A nanobody against an Enterobacter tail assembly chaperone

A tryptophan on a loop is the landmark of this site on a tail assembly chaperone from Enterobacter. Near it lie a strand bearing phenylalanines and a helix offering serine, tyrosine, glutamate and alanine. Every structure and binding outcome here is computed, not measured.

Target sequence: MINYKWSPSHLSFFPVALLSSYEEAGWDLNDLIDVSDGIYVQYTSTPPEGKQLGSVDSMPAWVDKPLPPNSEIRKAALTSLSKIYQDDIFNLNMAWVAAGVNDGVNEISKKDVILAQINNRKTQYASDRAAIIAQYPD

Starting nanobody: QVQLVESGGGLVQAGGSLRLSCVVSGSISSLYLMGWYRQAPGKQRELVAAITSRGKTNYVDSVKGRFTISKDNAKKTVYLQMNSLKPEDTADYFCNLASPDTGPNGVWGQGTQVTVSS

Here is the predicted structure of the unmutated complex.
Amino acid sequence: MINYKWSPSHLSFFPVALLSSYEEAGWDLNDLIDVSDGIYVQYTSTPPEGKQLGSVDSMPAWVDKPLPPNSEIRKAALTSLSKIYQDDIFNLNMAWVAAGVNDGVNEISKKDVILAQINNRKTQYASDRAAIIAQYPD
Amino acid sequence: QVQLVESGGGLVQAGGSLRLSCVVSGSISSLYLMGWYRQAPGKQRELVAAITSRGKTNYVDSVKGRFTISKDNAKKTVYLQMNSLKPEDTADYFCNLASPDTGPNGVWGQGTQVTVSS
């Protein structure tokens, strides 16, 4: 029993009983085609792995999902890198403060070691950030 | 984000009545289509009744004269009054909202069970 029509432009099935109501609600339905109940059941089922609903030759079809764009991958990687960097710098700053509170002949040597670690960490962060940008260009 | 919450289901004897409610949270476009659908075990979800923002109603033949869809815009609620209930009306009842913002497949509620005993 044919109860639905397919729209390639909307990538959707529309119930025949509601076509005029969908038009009143703002949809342009000039491209509807008849589909069998079997096609409706097939393409309203769970997509196969790695596939999404699309249209080929105006009919429903399973098409490959697009990969995320490089900008999204880059943003996620930079966010994670920045979080780790901020934690590392916070811990180094706390170690520098602790070195300043401790008495003794080792205070200046401990502060110098920690300052070198901070500078090395900043250099590493800049290098890691540049590598991520180069790996995932626009 | 638009969310739908159905209520009013339950167990009722054949010939009885129930009133379902679907409350919308979030912002709604001025143009929309809301509907009640039902799904019996092992069957496809099917349209029962629908109403547009401007008040146009649709019913499937099996419920005409027995069910009435209505809305209250101030409460952002759509109702389904179900009279003369039959065992064949037993199903999970779902509310759907389709608008330009949600797309034509719309958003769905979690459903409310209606059971009609003979």

Initially, the binder's CDR1 and CDR2 loops meet the helix, while CDR3 rests against target S12, F14 and the tryptophan, W27. Numbering is sequential along each chain and follows no antibody scheme. Each step makes substitutions in the incumbent, the best binder so far.

If L to K at position 33 and G to Q at 103 are introduced, the predicted verdict for binding is severe impairment. Binder L33 lies against target S21 and Y22, while binder G103 only grazes W27. The variant cannot be placed reliably, perhaps because lysine brings a charge into a sheltered contact.

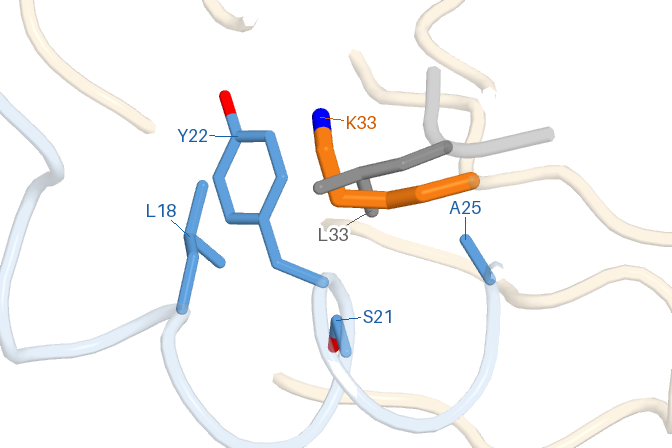
L to K at position 33 beside target L18, S21 and Y22, with the old side chain gray, the new one orange and target residues blue. Here and below, any dashes link polar atoms that lie close in one sampled model; only those that persist from model to model count as bonds in the text.

For predicted binding, Y to M at position 32 with R to N at 54 is very harmful. Binder Y32 merely brushes target A25, but binder R54 leans on the acidic E24. No dependable complex emerges, and losing a complementary charge is one possible cause.

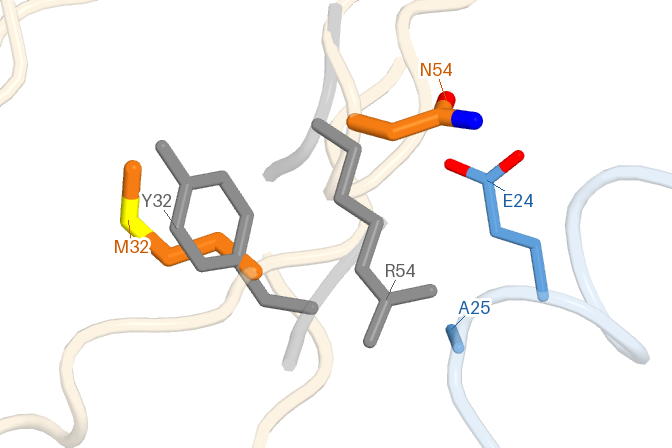
Y to M at position 32 and R to N at 54, overlaid on the earlier pose near target E24 and A25.

With L to V at position 33 and R to I at 54, the modelled grip is far looser than before. No trustworthy arrangement is found. Valine shortens the reach toward target S21 and Y22, and isoleucine offers target E24 no charge, so either could be responsible.

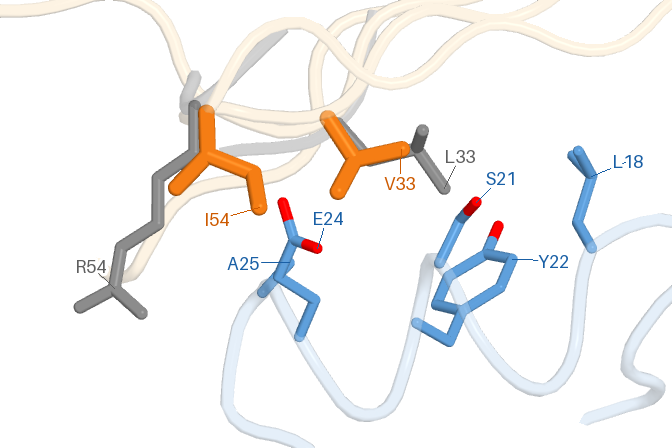
L to V at position 33 and R to I at 54, overlaid on the earlier pose near target S21, Y22 and E24.

The computed interaction of the variant with T to K at position 52 and G to N at 103 loses much strength against the incumbent. Binder T52 touches target S21 and hydrogen-bonds to target E24. A long lysine may not fit there, although the variant's placement is too uncertain to tell.

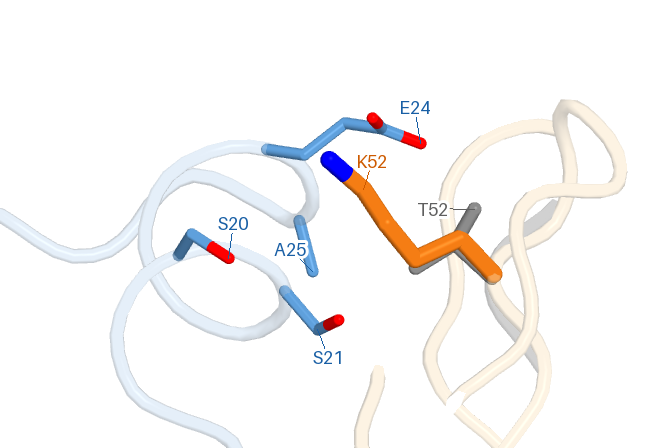
T to K at position 52, overlaid on the earlier pose near target S21, E24 and A25.

Here L to K at position 31 and P to K at 100 are examined, and predicted binding is enhanced. Binder K31 keeps leucine's contact with target A25. Where proline only skimmed target A25 and W27, binder K100 meets target G26 and hydrogen-bonds to its backbone, a natural partner for a flexible amine. Binder K56 loses touch with target E24. This variant becomes the incumbent.

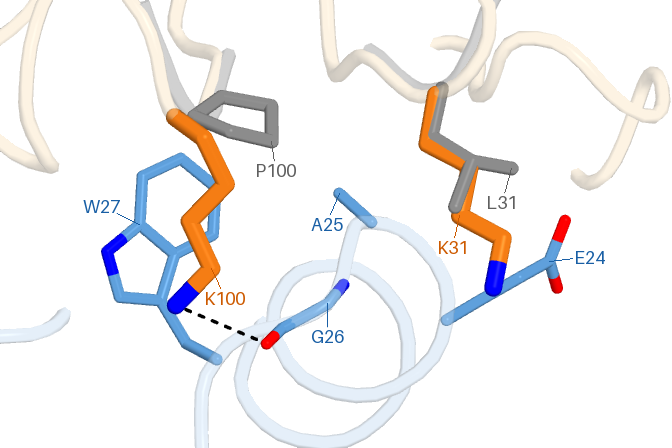
L to K at position 31 and P to K at 100 beside target A25, G26 and W27.

If R to D at position 54 and N to L at 105 are introduced, heavy impairment is expected. The complex cannot be modelled with confidence. Aspartate may repel target E24, while leucine removes a polar group that lay loosely against target S12 and F13.

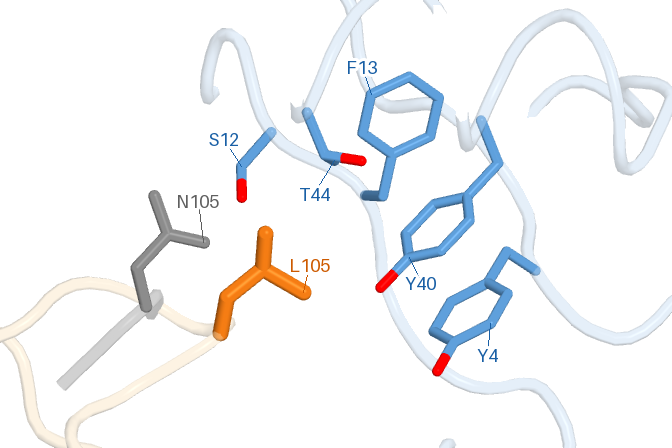
N to L at position 105 among target S12, F13, Y40 and T44.

For computed binding, N to R at position 58 with G to E at 103 is very harmful. Binder N58 hydrogen-bonds to target S21 and the A17 backbone, and touches target L18. Arginine might disrupt this compact arrangement, but no reliable structure shows which substitution matters.

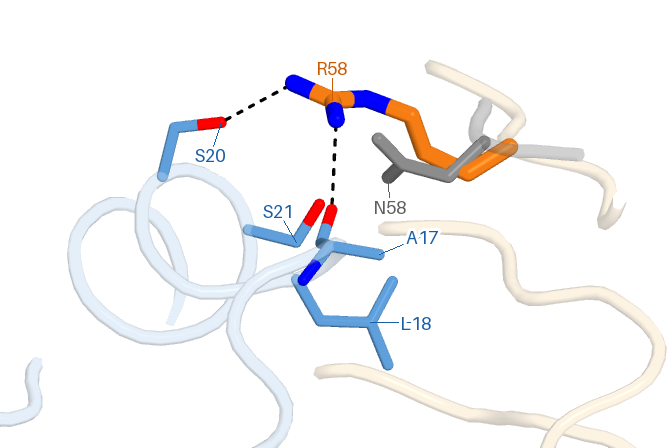
N to R at position 58 beside target A17, L18 and S21.

With K to L at position 31, the predicted grip is about as tight as before. Both side chains rest on target A25, which suggests that binder K100 supplied most of the earlier gain. The incumbent keeps K31.

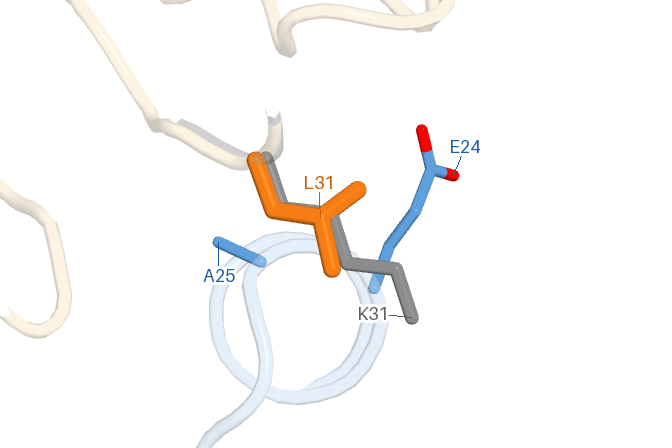
K to L at position 31 beside target E24 and A25.

With Y to I at position 32 and L to V at 33, the modelled interaction loses considerable strength. Position 32 stays marginal. The incumbent's L33 spans target L18, S21 and Y22, but valine misses L18. Binder N58 also loses its bond to target A17, and new contacts from binder K31 to target G26 and W27 do not compensate. Shorter reach at 33 is a plausible cause, though not an isolated one.

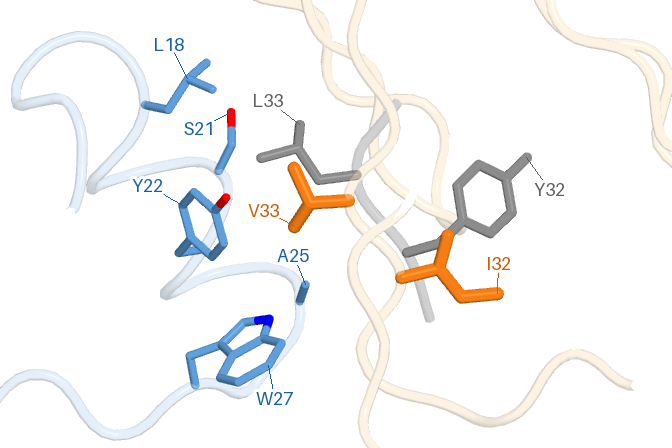
Y to I at position 32 and L to V at 33 near target L18, S21, Y22 and A25.

This step examines A to H at position 98, and predicted binding is enhanced. Alanine simply touched target W27, whereas histidine lies against target F14 and Y22 and hydrogen-bonds to S12 and Y22. Its small polar ring apparently suits a patch mixing aromatic surfaces with hydroxyls. The nanobody shifts, bringing its K31 against target G26 and W27 and its framework Y37 against target I2. Binder T52, N58 and P104 give up contacts with target E24, A17 and S12, respectively. H98 is carried forward.

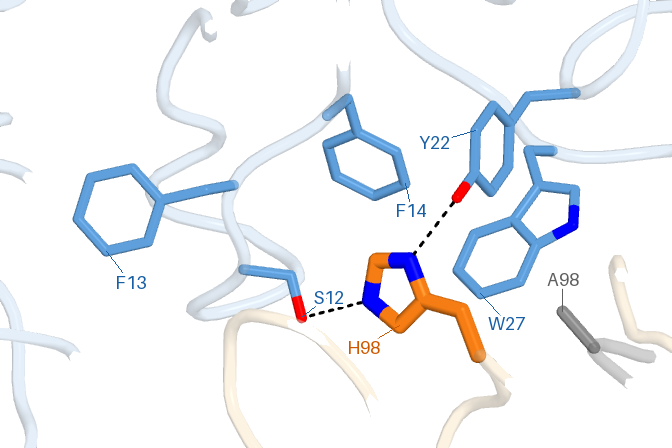
A to H at position 98 among target S12, F14, Y22 and W27.

If K to L at position 31 and R to K at 54 are introduced, the computed verdict is essentially no change. Leucine still covers target A25, G26 and W27, though without lysine's hydrogen bond to G26, and binder L33 gains contact with W27. Binder K54 preserves arginine's positive charge and its bond to the target E24 backbone. The incumbent stands.

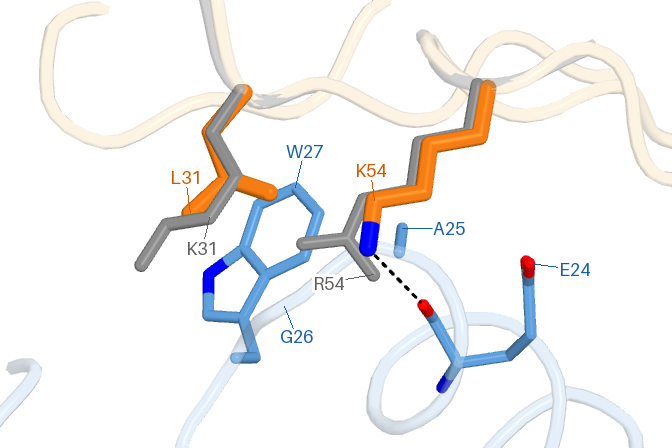
K to L at position 31 and R to K at 54 along target E24, A25, G26 and W27.

For predicted binding, L to M at position 33 with G to R at 103 is beneficial. Methionine retains target L18, S21 and Y22, and its flexibility may improve the fit. Arginine reaches target L11, where glycine only brushed S12. The credit cannot be divided, and both join the incumbent.

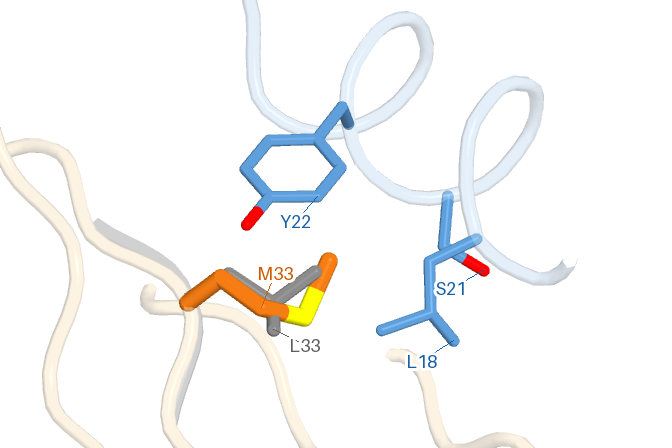
L to M at position 33 against target L18, S21 and Y22.

With H to V at position 98 and P to V at 104, the modelled grip is far looser. Binder V98 touches target Y22 and W27 but cannot make histidine's hydrogen bonds. The incumbent's P104 bonds through its backbone to target S12 and F13 and nestles against target F13, T44 and L53. Valine there instead sits by target S12, F14 and W27, its backbone bonded to Y22. The nanobody shifts and its K31 leaves target G26 and W27, while new bonds from CDR2 to target S20 and E24 fail to make up the loss.

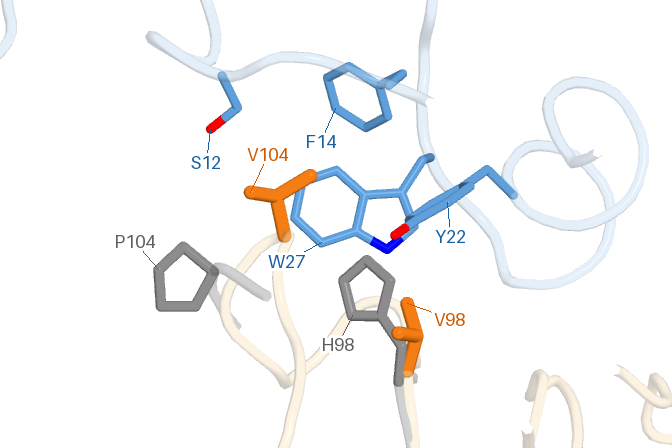
H to V at position 98 and P to V at 104 near target S12, F14, Y22 and W27, with the old binder overlaid on the new pose.

With H to Y at position 98 alone, the predicted interaction loses much strength against the incumbent. No credible pose remains. An aromatic ring is evidently not enough, and tyrosine is probably too long to reproduce histidine's bonds to target S12 and Y22.

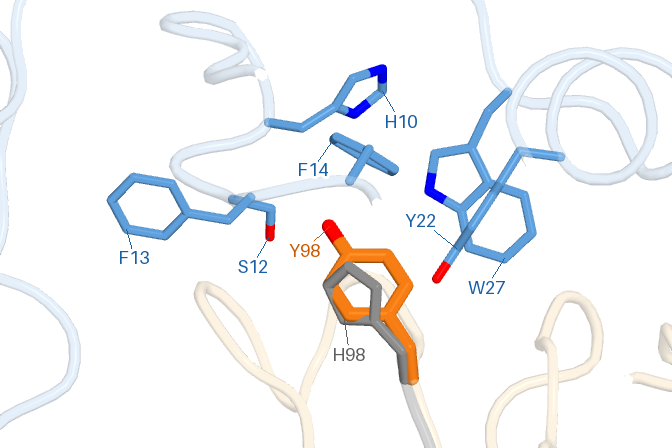
H to Y at position 98, overlaid on the earlier pose among target S12, F14, Y22 and W27.

Here N to F at position 58 and R to Y at 103 are examined, and computed binding is largely unaffected. Phenylalanine keeps target L18 and adds A17. Tyrosine trades target L11 for H10, S12, F14 and a hydrogen bond to W27, while binder Q44 loses its bond to target M1. Gains and losses may cancel, and neither substitution is kept.

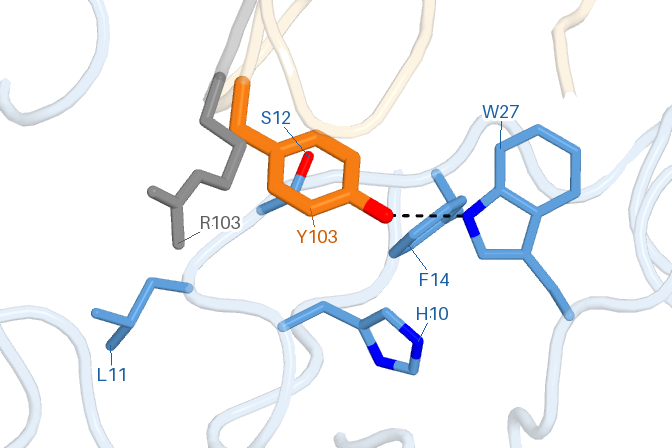
R to Y at position 103 near target H10, L11, S12, F14 and W27.

If T to S at position 52 and R to P at 103 are introduced, the expected verdict is severe impairment. Lacking threonine's methyl group, serine scarcely reaches target S21 and A25, and proline gives up target L11 without finding a steady partner. Binder K31, M33 and P104 lose target W27, L18 and T44, respectively. The loosening seems to outweigh a new salt bridge between binder K56 and target E24.

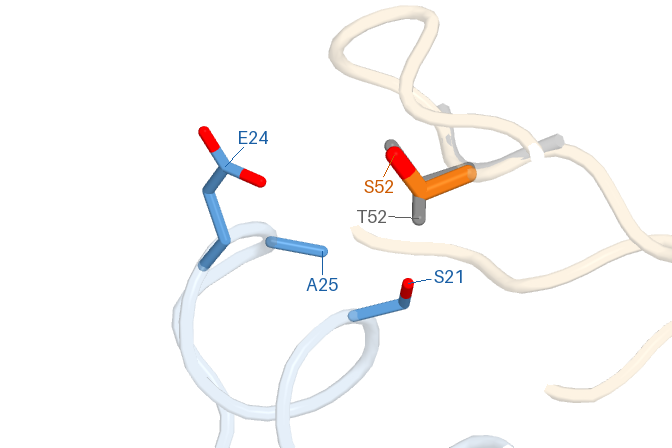
T to S at position 52 beside target S21, E24 and A25.

The best design carries L to K at position 31, L to M at 33, A to H at 98, P to K at 100 and G to R at 103. It is predicted to bind far better than the starting nanobody.

Final sequence: QVQLVESGGGLVQAGGSLRLSCVVSGSISSKYMMGWYRQAPGKQRELVAAITSRGKTNYVDSVKGRFTISKDNAKKTVYLQMNSLKPEDTADYFCNLHSKDTRPNGVWGQGTQVTVSS

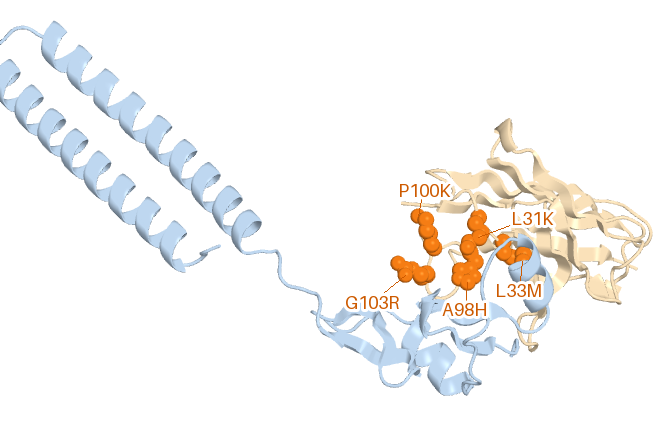
The final complex, with the target pale blue, the binder pale orange and side chains that differ from the start as orange spheres.

The predictions favor a binder that holds both the target's helix and its neighbouring strand. The clearest preference is histidine at 98, bonding to target S12 and Y22. Proline at 104 lies along the strand at target F13, and binder N105 bonds to target Y40. On the helix side, the favored designs have a long nonpolar side chain at 33, threonine at 52 and a positive residue at 54 beside target E24, although these preferences rest on paired substitutions. Binder L47, A50 and N58 surround target L18.

Position 31 accepts lysine or leucine, and 103 accommodates arginine or, alongside phenylalanine at 58, tyrosine. Lysine at 100 appears helpful when introduced, though it is not among the final contacts. The predictions argue most directly against tyrosine at 98. They also disfavor combinations that shorten or charge 33, replace threonine at 52, remove the positive charge at 54, or put valines at 98 and 104.